# A Helical Minibinder on a MarR-Family Regulator

## The surface and its chemical problem

The target is a MarR-family winged helix-turn-helix transcriptional regulator from Pyxidicoccus, a member of a large family of bacterial DNA-binding proteins. The site used here poses a mixed chemical problem. Greasy side chains from several helices lie beside a loop rich in small and polar residues, so a binder must bury hydrophobic surface without leaving polar groups unsatisfied. The binder is a minibinder of 73 residues, and its second and third helices face the target.

Target sequence: MTRETPVGQPLPMKARRVATARSTGAVPAQPDLGEVLEFMRLLWAVAQGLSTASKGMEAVLGLTDLQRLVLQLVEQSPGITATRLASVLHVHPSTLTGVVKRLVKRGYLVRQDDPGDMRRALLFVTGPGSALVIPATGTVEAATQRLLLRMPAESLTEARELLTALSEELHRVEPPGGER

Starting binder sequence: MSAQEKIERLRRRLREYAEGGSAAEVRELIREILDLLFSGDLSPEEIEELKEILEAAKEVYSEARKAEAEAAQ

A model of the two together, with the target as the first chain:
């Protein structure tokens, strides 16, 4: 009868040291490189899904995803300014100004001078613009709604906090030659 | 039901709503038109026909919304 011994590994103190470290207090978990890469893979999968859906929506609706998101936000917050929209969307104001001008030219938005501040304009969605943001099965908002209806409220809260924090970290990274 | 049969049903509903449909009814019609466009099971001719119906439905929707906003005052 032969007892198997660890091959040259006197490691009972290693197991004890790890257990001792855990028992001495709450040490914040630090993500290792494998966890970081898995998270990045998931983000990439989401980005690819958004890109695919955006191309489909553009082919059907004639709108980019940013144009649709602008229409949705203005419909939800009538009278919002382009400056506020740029802040919410984390895009450069000049980018949003161009999007708004194109949507106004196409008859999907209207601009109205702010009676309390003549130097800025208020944005409103037209009837035709509102029709373009109706959630249909093939839209990003419909896919999002299907997911959120299945999620427990606690998971939604954690996901919202996570996505908000991630967005803030990513916006600290300047892309080479890109625009914000 | 075939794509052409679905398109003809949508066109008939649009004609009905243009004569007095609520904004909510037209909104649902538009959602159905978009769902069919996103299905990917359409000929190029069917896609063009649905896009024409969609454009007309957007106008009917806009008018229904105006009428309901005025009536609420």
């Amino acid at each position: 009868m032969t007892r198997e011994t660890p091959v040259g590994q006197p490691l009972p103190m290693k197991a004890r040291r790890v257990a001792t470290a855990r028992s001495t207090g709450a040490v914040p978990a630090q993500p290792d490189l494998g966890e970081v890469l898995e998270f990045m893979r998931l983000l990439w999968a989401v980005a690819q899904g958004l890109s695919t859906a955006s191309k489909g929506m553009e082919a059907v609706l004639g709108l980019t995803d940013l144009q649709r998101l602008v229409l949705q936000l203005v419909e939800q917050s009538p009278g919002i300014t382009a400056t506020r929209l740029a802040s919410v969307l984390h895009v450069h104001p000049s980018t949003l100004t161009g999007v708004v001008k194109r949507l106004v030219k196409r008859g999907y938005l209207v601009r109205q001078d702010d009676p309390g501040d003549m130097r800025r304009a208020l944005l409103f969605v037209t009837g035709p613009g509102s029709a373009l943001v109706i959630p249909a099965t093939g839209t990003v908002e419909a896919a999002t709604q299907r997911l959120l209806l299945r999620m427990p409220a606690e998971s939604l809260t954690e996901a919202r906090e996570l996505l908000t924090a991630l967005s803030e970290e990513l916006h600290r990274v300047e892309p080479p030659g890109g625009e914000r | 039901m075939s794509a052409q049969e679905k398109i003809e049903r949508l066109r008939r509903r649009l004609r009905e709503y243009a004569e007095g449909g609520s904004a909510a009814e037209v909104r649902e019609l538009i959602r159905e038109i978009l769902d069919l466009l996103f299905s990917g099971d359409l000929s190029p001719e069917e896609i063009e026909e649905l896009k024409e119906i969609l454009e007309a439905a957007k106008e009917v929707y806009s008018e229904a919304r105006k009428a309901e906003a005025e009536a609420a005052q």

Nothing here has been measured in a laboratory: the structures are computed, and each effect is called from how a structure prediction model scores the interface.

On the target, Met57, Val60, Leu61, Ala131 and Leu132 supply much of the greasy surface, and the loop from Ile134 to Thr139 runs alongside. In the starting model, the binder's second helix places Arg27, Ile30 and Arg31 against Ile134, Leu34 against Ala136, and Phe38 across Met57, Val60, Ala136, Gly138 and Thr139. Asp35 hydrogen-bonds to Thr137. From the third helix, Lys58 reaches Tyr108, Tyr61 covers Ser130 and Ala131, Ser62 meets Gly127 and Pro128, and Arg65 hydrogen-bonds to Ser130.

## The second helix beside Ile134 and Val60

The first candidate combines R27Y and L37W, both on the binder's second helix. It shows a large predicted loss, and the starting design remains the parent. In the parent, Arg27 lies against the target's Ile134 and Leu37 against its Val60. The model settles on no reliable placement for Tyr27 or Trp37, so their new contacts are unknown. One possible reason is that tyrosine gives up arginine's positive charge, but the added bulk of Trp37 could matter as much.

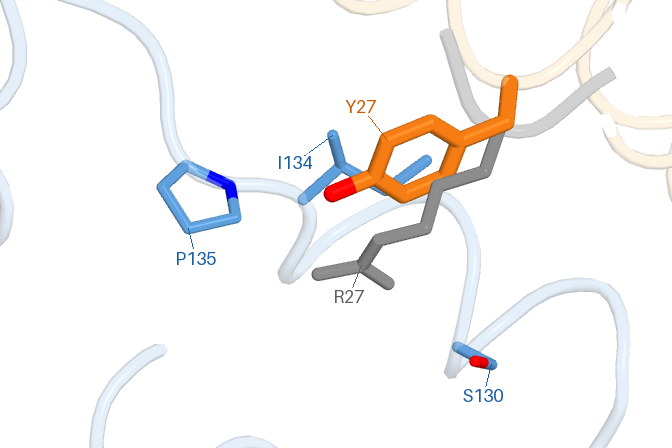
Close-up of R27Y, with the old side chain in gray, the new one in orange and the target's Ser130, Ile134 and Pro135 in blue. Only one of the repeated predictions is pictured each time, with dashes for its possible hydrogen bonds; only those that persist from model to model count as bonds in the text.

## The middle of the second helix and the Thr137 loop

The next candidate carries L34K in the second helix and R65L in the third. It outperforms the parent in silico and becomes the new parent. Leu34 only touches the target's Ala136; Lys34 keeps that contact and adds side-chain hydrogen bonds to the backbone of Leu132 and Ile134. Meanwhile Leu65 gives up arginine's hydrogen bond to Ser130 and merely grazes Gly127. Nearby, the binder's Phe38 gains Leu61, Lys51 gains Val60 and Tyr61 gains Ile134, while Arg31 loses Ile134. The likely benefit is a polar group meeting polar backbone, though the two mutations are not separated.

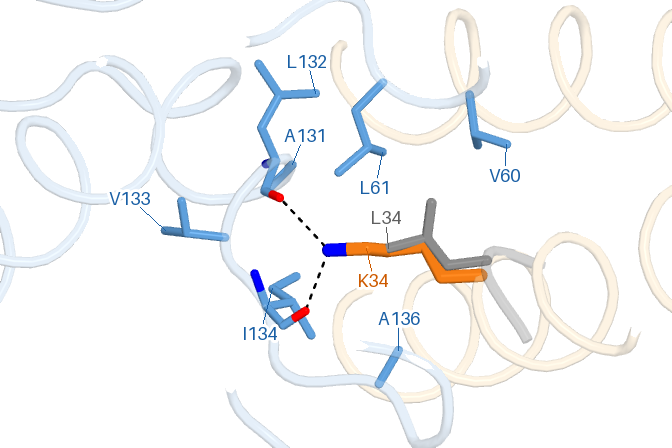
Close-up of L34K, with the target's Val60, Leu61, Ala131, Leu132, Val133, Ile134 and Ala136.

D35E and P44E come together in the following candidate. Predicted binding is much weaker, so neither is kept. Asp35 hydrogen-bonds to the backbone of the target's Thr137, whereas Pro44, at the start of the third helix, has no steady target contact. Neither glutamate is placed reliably. Glu35 keeps the negative charge but is longer, which may not suit a spot already filled by aspartate; a contribution from Glu44 cannot be excluded.

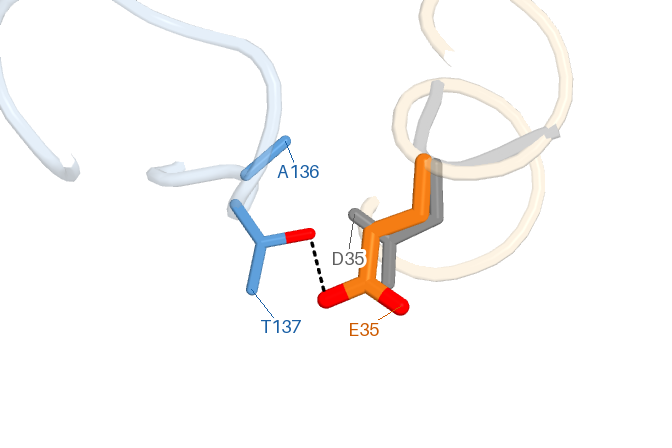
Close-up of D35E, with the target's Ala136 and Thr137.

## Around Phe38 and the greasy patch

F38L is now paired with Y61S on the third helix. The pair is predicted to weaken binding greatly, and the parent stands. Phe38 spans the target's Met57, Val60, Leu61, Ala136, Gly138 and Thr139, while Tyr61 lies against Ser130, Ala131 and Ile134. Neither replacement has a trustworthy position in the model. Both mutations remove an aromatic ring and leave a smaller side chain, a plausible reason for the loss, but their shares are unknown.

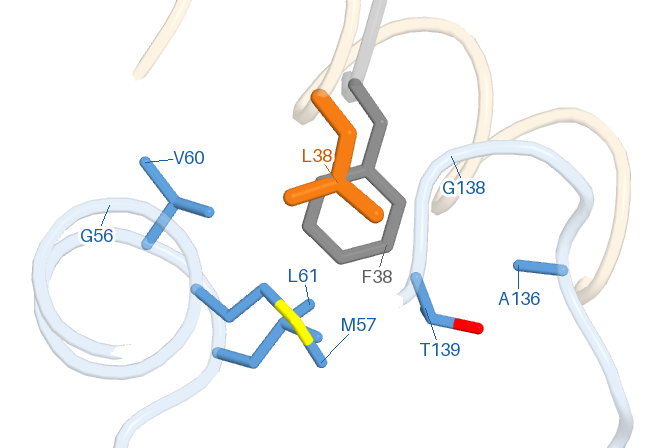
Close-up of F38L, with the target's Gly56, Met57, Val60, Leu61, Ala136, Gly138 and Thr139.

Another candidate tests F38Y with K51R. It underperforms the parent in silico, by a plain margin rather than a large one, and is set aside. Tyr38 retains the ring and every listed contact except Leu61. On the third helix, Arg51 keeps lysine's hydrogen bond to the backbone of the target's Ala59 and adds one to the backbone of Val60, but no longer lies against the Val60 side chain. With contacts both won and lost, the model offers no clear explanation.

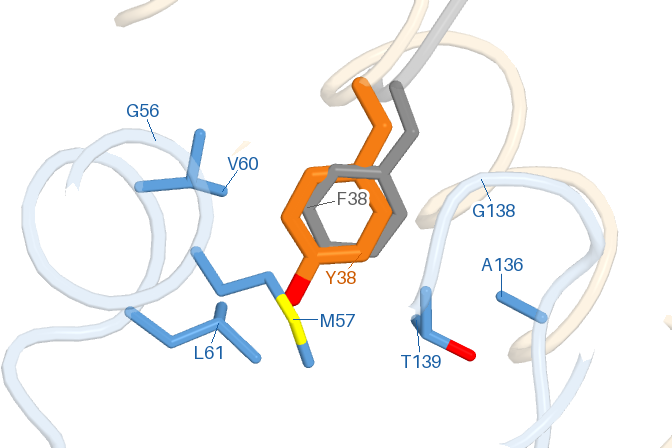
Close-up of F38Y, with the target's Gly56, Met57, Val60, Leu61, Ala136, Gly138 and Thr139.

## The third helix near Pro128, and Lys34 across from it

E59Y and L65F both place aromatic rings on the third helix. Together they bring a large predicted loss, and the parent is unchanged. Glu59 only brushes the target's Pro128 and Leu65 only brushes Gly127; the new rings hold no steady target contact at all. Tyr61 shifts towards Gly127, losing Ser130 and Ile134, and Phe38 loses Ala136. The extra bulk may disturb these better-placed neighbours, though which ring is responsible stays open.

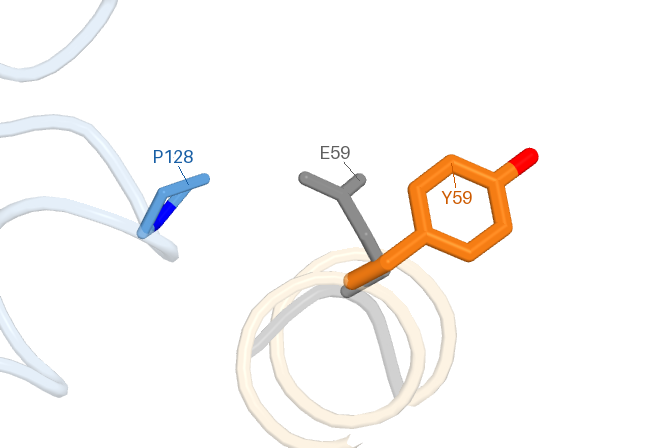
Close-up of E59Y, with the target's Pro128.

In the next candidate, K34L and F38I alter two neighbouring contact positions of the second helix. Predicted affinity decreases sharply, and both mutations are dropped. Leu34 loses lysine's hydrogen bonds to the backbone of Leu132 and Ile134 as well as its contact with Ala136, and touches Leu61 instead. Ile38 merely skims Val60, Ala136 and Gly138. Arg31 regains Ile134, but Lys51 loses Val60, Tyr61 loses Ile134 and Ser62 loses Pro128. The likely cost is a lost hydrogen-bonding group, a lost ring, or both.

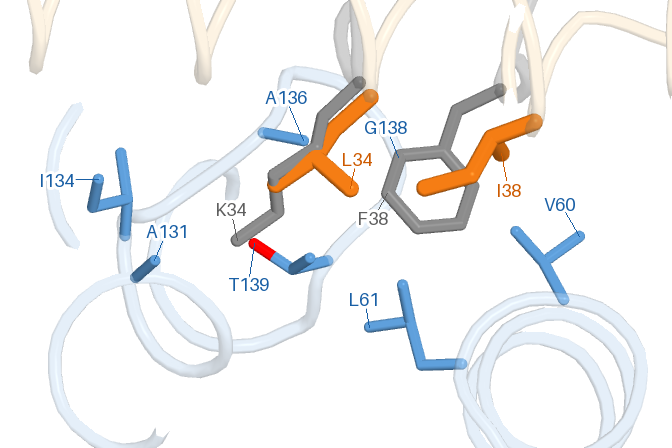
Close-up of F38I and K34L, with the target's Val60, Leu61, Ala131, Ile134, Ala136, Gly138 and Thr139.

K34S is then tried with E59R. The predicted loss is again large, and Lys34 and Glu59 stay in the parent. Serine is polar but much shorter than lysine and carries no charge, so it may be unable to replace the bonds to the backbone of Leu132 and Ile134. The model places neither new side chain with confidence, and the reversal of charge at position 59 could also contribute.

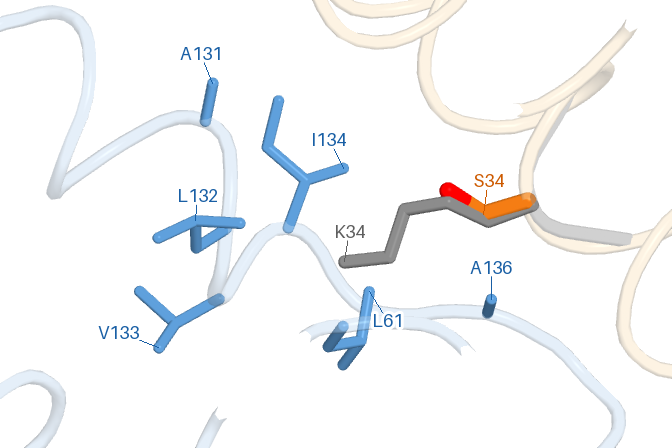
Close-up of K34S, laid onto the earlier design's pose, with the target's Leu61, Ala131, Leu132, Val133, Ile134 and Ala136.

R27Q joins K34R in a further candidate. It is predicted to bind far more weakly than the parent, which is retained. Glutamine removes the positive charge of the arginine beside the target's Ile134, whereas Arg34 preserves the charge of the lysine it replaces. Neither is positioned reliably. Lost charge at position 27 is one possible cause, but a poor fit of the larger arginine at 34 is another.

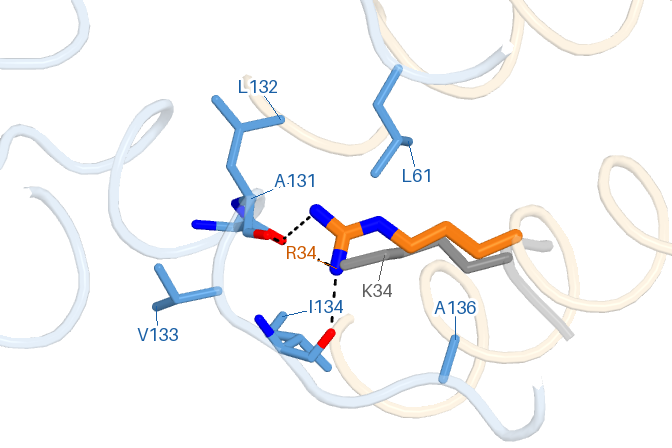
Close-up of K34R, with the target's Leu61, Ala131, Leu132, Val133, Ile134 and Ala136.

## Leu61, Leu132 and the aromatic positions

One mutation in the next candidate, A3V, lies on the first helix; the other, L54F, lies on the third. This candidate is predicted to strengthen binding, and it replaces the parent. Leu54 only grazes the target's Leu61, while Phe54 rests firmly against both Leu61 and Leu132. Position 3 has no steady target contact before or after, and Phe38 loses Ala136. The larger greasy ring at 54 is the likelier source of the gain, although A3V was not tested apart from it.

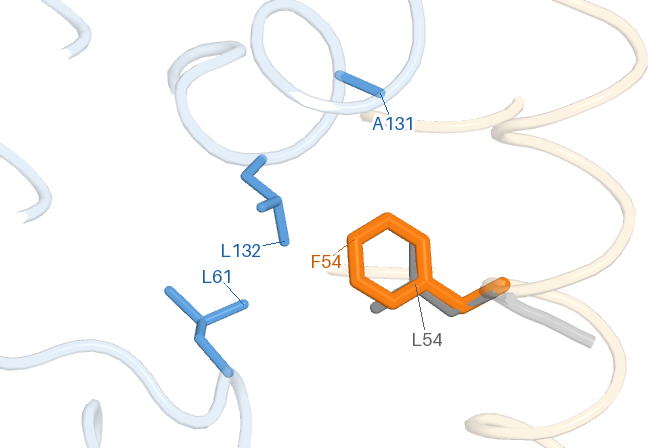
Close-up of L54F, with the target's Leu61, Ala131 and Leu132.

F38V and Y61N now alter both aromatic residues at once. Predicted binding is much weaker, and both rings remain in the parent. Phe38 covers the target's Met57, Val60, Leu61, Gly138 and Thr139; Tyr61 covers Ser130, Ala131 and Ile134. The model gives no dependable placement for Val38 or Asn61. Smaller side chains without rings probably cover less of this surface, but the pair does not show which change costs more.

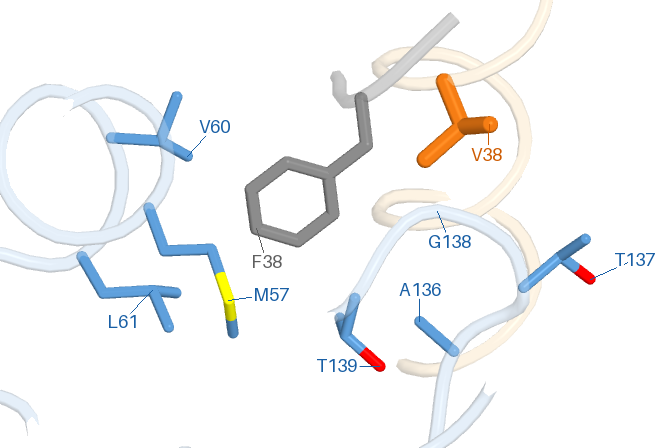
Close-up of F38V, laid onto the earlier design's pose, with the target's Met57, Val60, Leu61, Ala136, Thr137, Gly138 and Thr139.

R27E and Y61D each introduce a negative charge. The result is a large predicted loss, and the parent is kept. Arg27 and Tyr61 both lie against the target's Ile134, and Tyr61 also covers Ser130 and Ala131. Neither acidic replacement settles into a reliable position. A negative charge beside greasy Ile134 is a plausible penalty, whichever mutation contributes more.

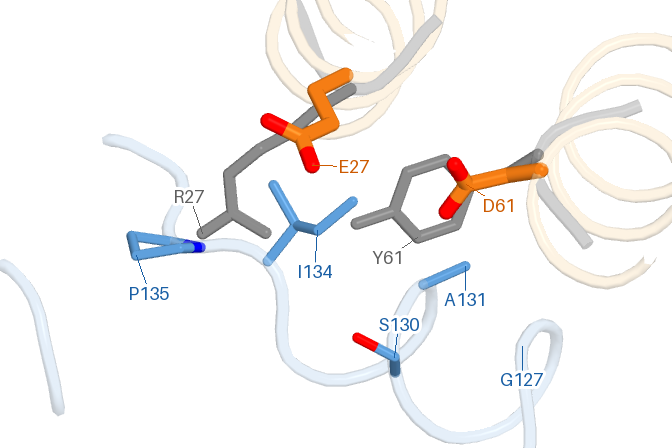
Close-up of Y61D and R27E, laid onto the earlier design's pose, with the target's Gly127, Ser130, Ala131, Ile134 and Pro135.

F38Y returns, this time with I47F at the beginning of the third helix. The candidate gives a predicted gain and becomes the parent. Tyr38 contacts the target's Met57, Val60, Ala136, Gly138 and Thr139, regaining Ala136 but giving up Leu61. Ile47 has no steady target contact, whereas Phe47 lies against Ala59 and Val60. That added greasy contact is a reasonable explanation; the effect of Tyr38 remains unresolved, since the same mutation accompanied a loss beside K51R in an earlier parent.

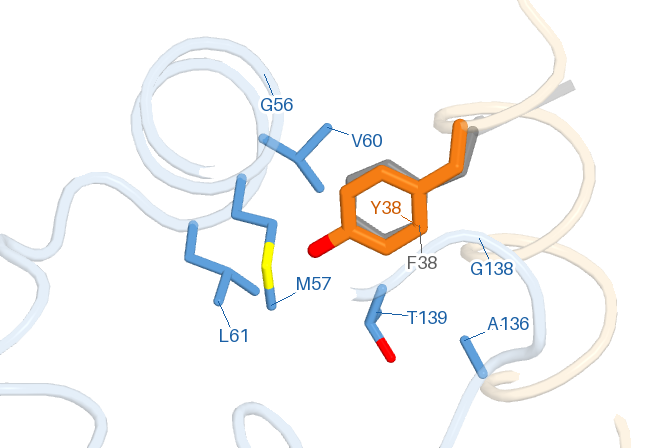
Close-up of F38Y, with the target's Gly56, Met57, Val60, Leu61, Ala136, Gly138 and Thr139.

## The second helix along Ile134 to Ala136

R31L and K34M make this stretch of the binder greasier. Predicted affinity falls by a large margin, and the parent survives. Arg31 only skims the target's Ile134 and Pro135, while Leu31 moves onto Ala136. Met34 also touches Ala136 but makes neither of lysine's hydrogen bonds to the backbone of Leu132 and Ile134. Losing those polar contacts may explain the result, though R31L could add to it.

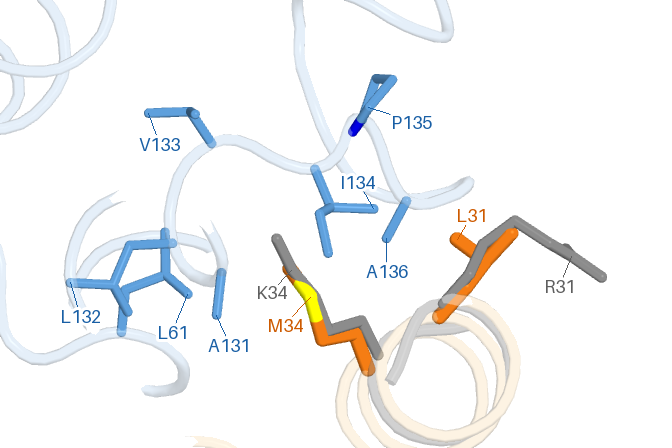
Close-up of K34M and R31L, with the target's Leu61, Ala131, Leu132, Val133, Ile134, Pro135 and Ala136.

R27L and F47L put leucine at two contact positions. This candidate is predicted to weaken binding strongly and is not carried forward. Arg27 neighbours the target's Ile134, and Phe47 lies against Ala59 and Val60. Both leucines lack a confident placement. Leucine removes a charge at 27 and a ring at 47, and either loss could be responsible.

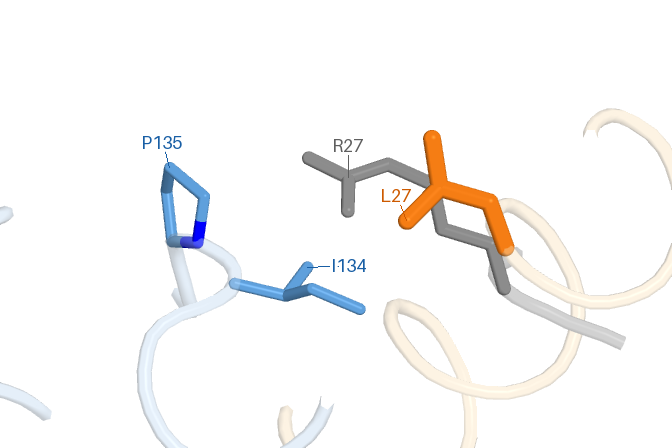
Close-up of R27L, with the target's Ile134 and Pro135.

R31F and K34F replace two basic side chains with aromatic ones. The candidate falls far below the parent in silico, so Arg31 and Lys34 are retained. Neither phenylalanine is placed reliably. Phe34 cannot supply lysine's side-chain hydrogen bonds to the target backbone, a likely handicap, but the effect of Phe31 is not isolated.

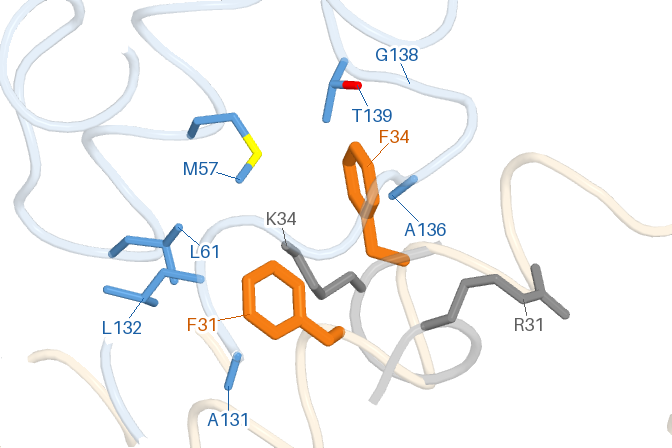
Close-up of K34F and R31F, with the target's Met57, Leu61, Ala131, Leu132, Ala136, Gly138 and Thr139.

I30R is combined with E59L, exchanging a greasy residue for a charged one on the second helix and the reverse on the third. Predicted binding is far weaker, and the parent is left as it was. Ile30 lies against the target's Ile134, while Glu59 just grazes Pro128. The model fixes neither replacement with confidence. Swapping a greasy partner of Ile134 for a charged one may be costly, but E59L remains a possible cause.

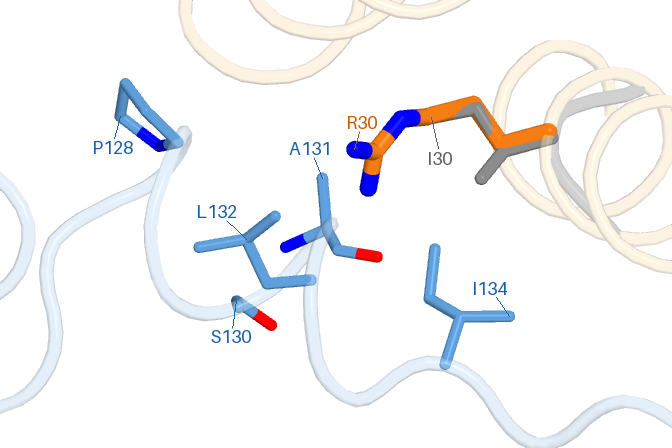
Close-up of I30R, laid onto the earlier design's pose, with the target's Pro128, Ser130, Ala131, Leu132 and Ile134.

The overall best is therefore the parent that gained F38Y and I47F, on top of L34K, R65L, A3V and L54F. Compared with the starting design, it shows a large predicted gain, and its interface is modelled with confidence.

Final binder sequence: MSVQEKIERLRRRLREYAEGGSAAEVRELIREIKDLLYSGDLSPEEFEELKEIFEAAKEVYSEALKAEAEAAQ

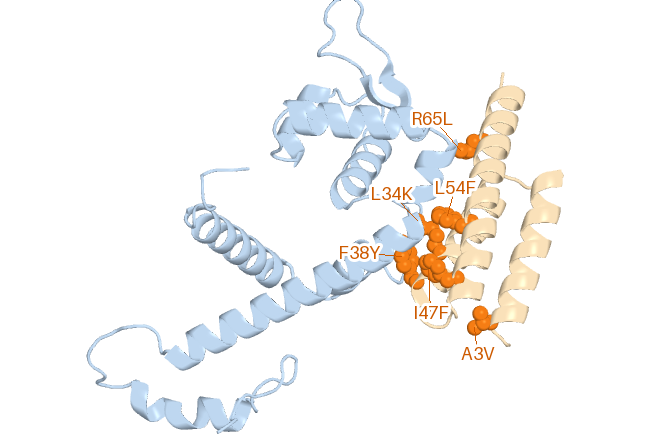
The whole final complex, with the target in pale blue, the binder in pale orange and the side chains that differ from the start as orange spheres.

## What this target wants from a binder

The predictions favor a binder whose second helix mixes greasy and polar contacts. Lysine suits position 34, where it can touch Ala136 and hydrogen-bond to the backbone of Leu132 and Ile134. Leucine, serine, arginine, methionine and phenylalanine all accompany large losses there, though always beside another mutation. Arginine is favored at 27: tyrosine, glutamine, glutamate and leucine fare badly, again only in pairs. Ile30 and Leu37 offer greasy contacts to Ile134 and Val60, and Asp35 bonds to Thr137; the single replacement tried at each accompanies a large loss.

Position 38 calls for an aromatic ring over Met57, Val60 and the Gly138 loop. Leucine, isoleucine and valine all accompany large losses, while the choice between phenylalanine and tyrosine is unsettled.

On the third helix, phenylalanine at 47 and 54 extends contact over Ala59, Val60, Leu61 and Leu132. Tyrosine at 61 covers Ser130, Ala131 and Ile134, and serine, asparagine and aspartate are poor company there. Lys51 bonds to the backbone of Ala59, Lys58 reaches Tyr108, and Ser62 meets Gly127 and Pro128; the last two were never varied.

The main things to avoid are losing the ring at 38 or 61, and giving up the lysine at 34 or the arginine at 27. Caution also applies at 59, where tyrosine, arginine and leucine all accompany large losses although glutamate itself makes little contact. Because every candidate carries two mutations, these preferences are best read as computed tendencies, and single changes would be needed to separate them.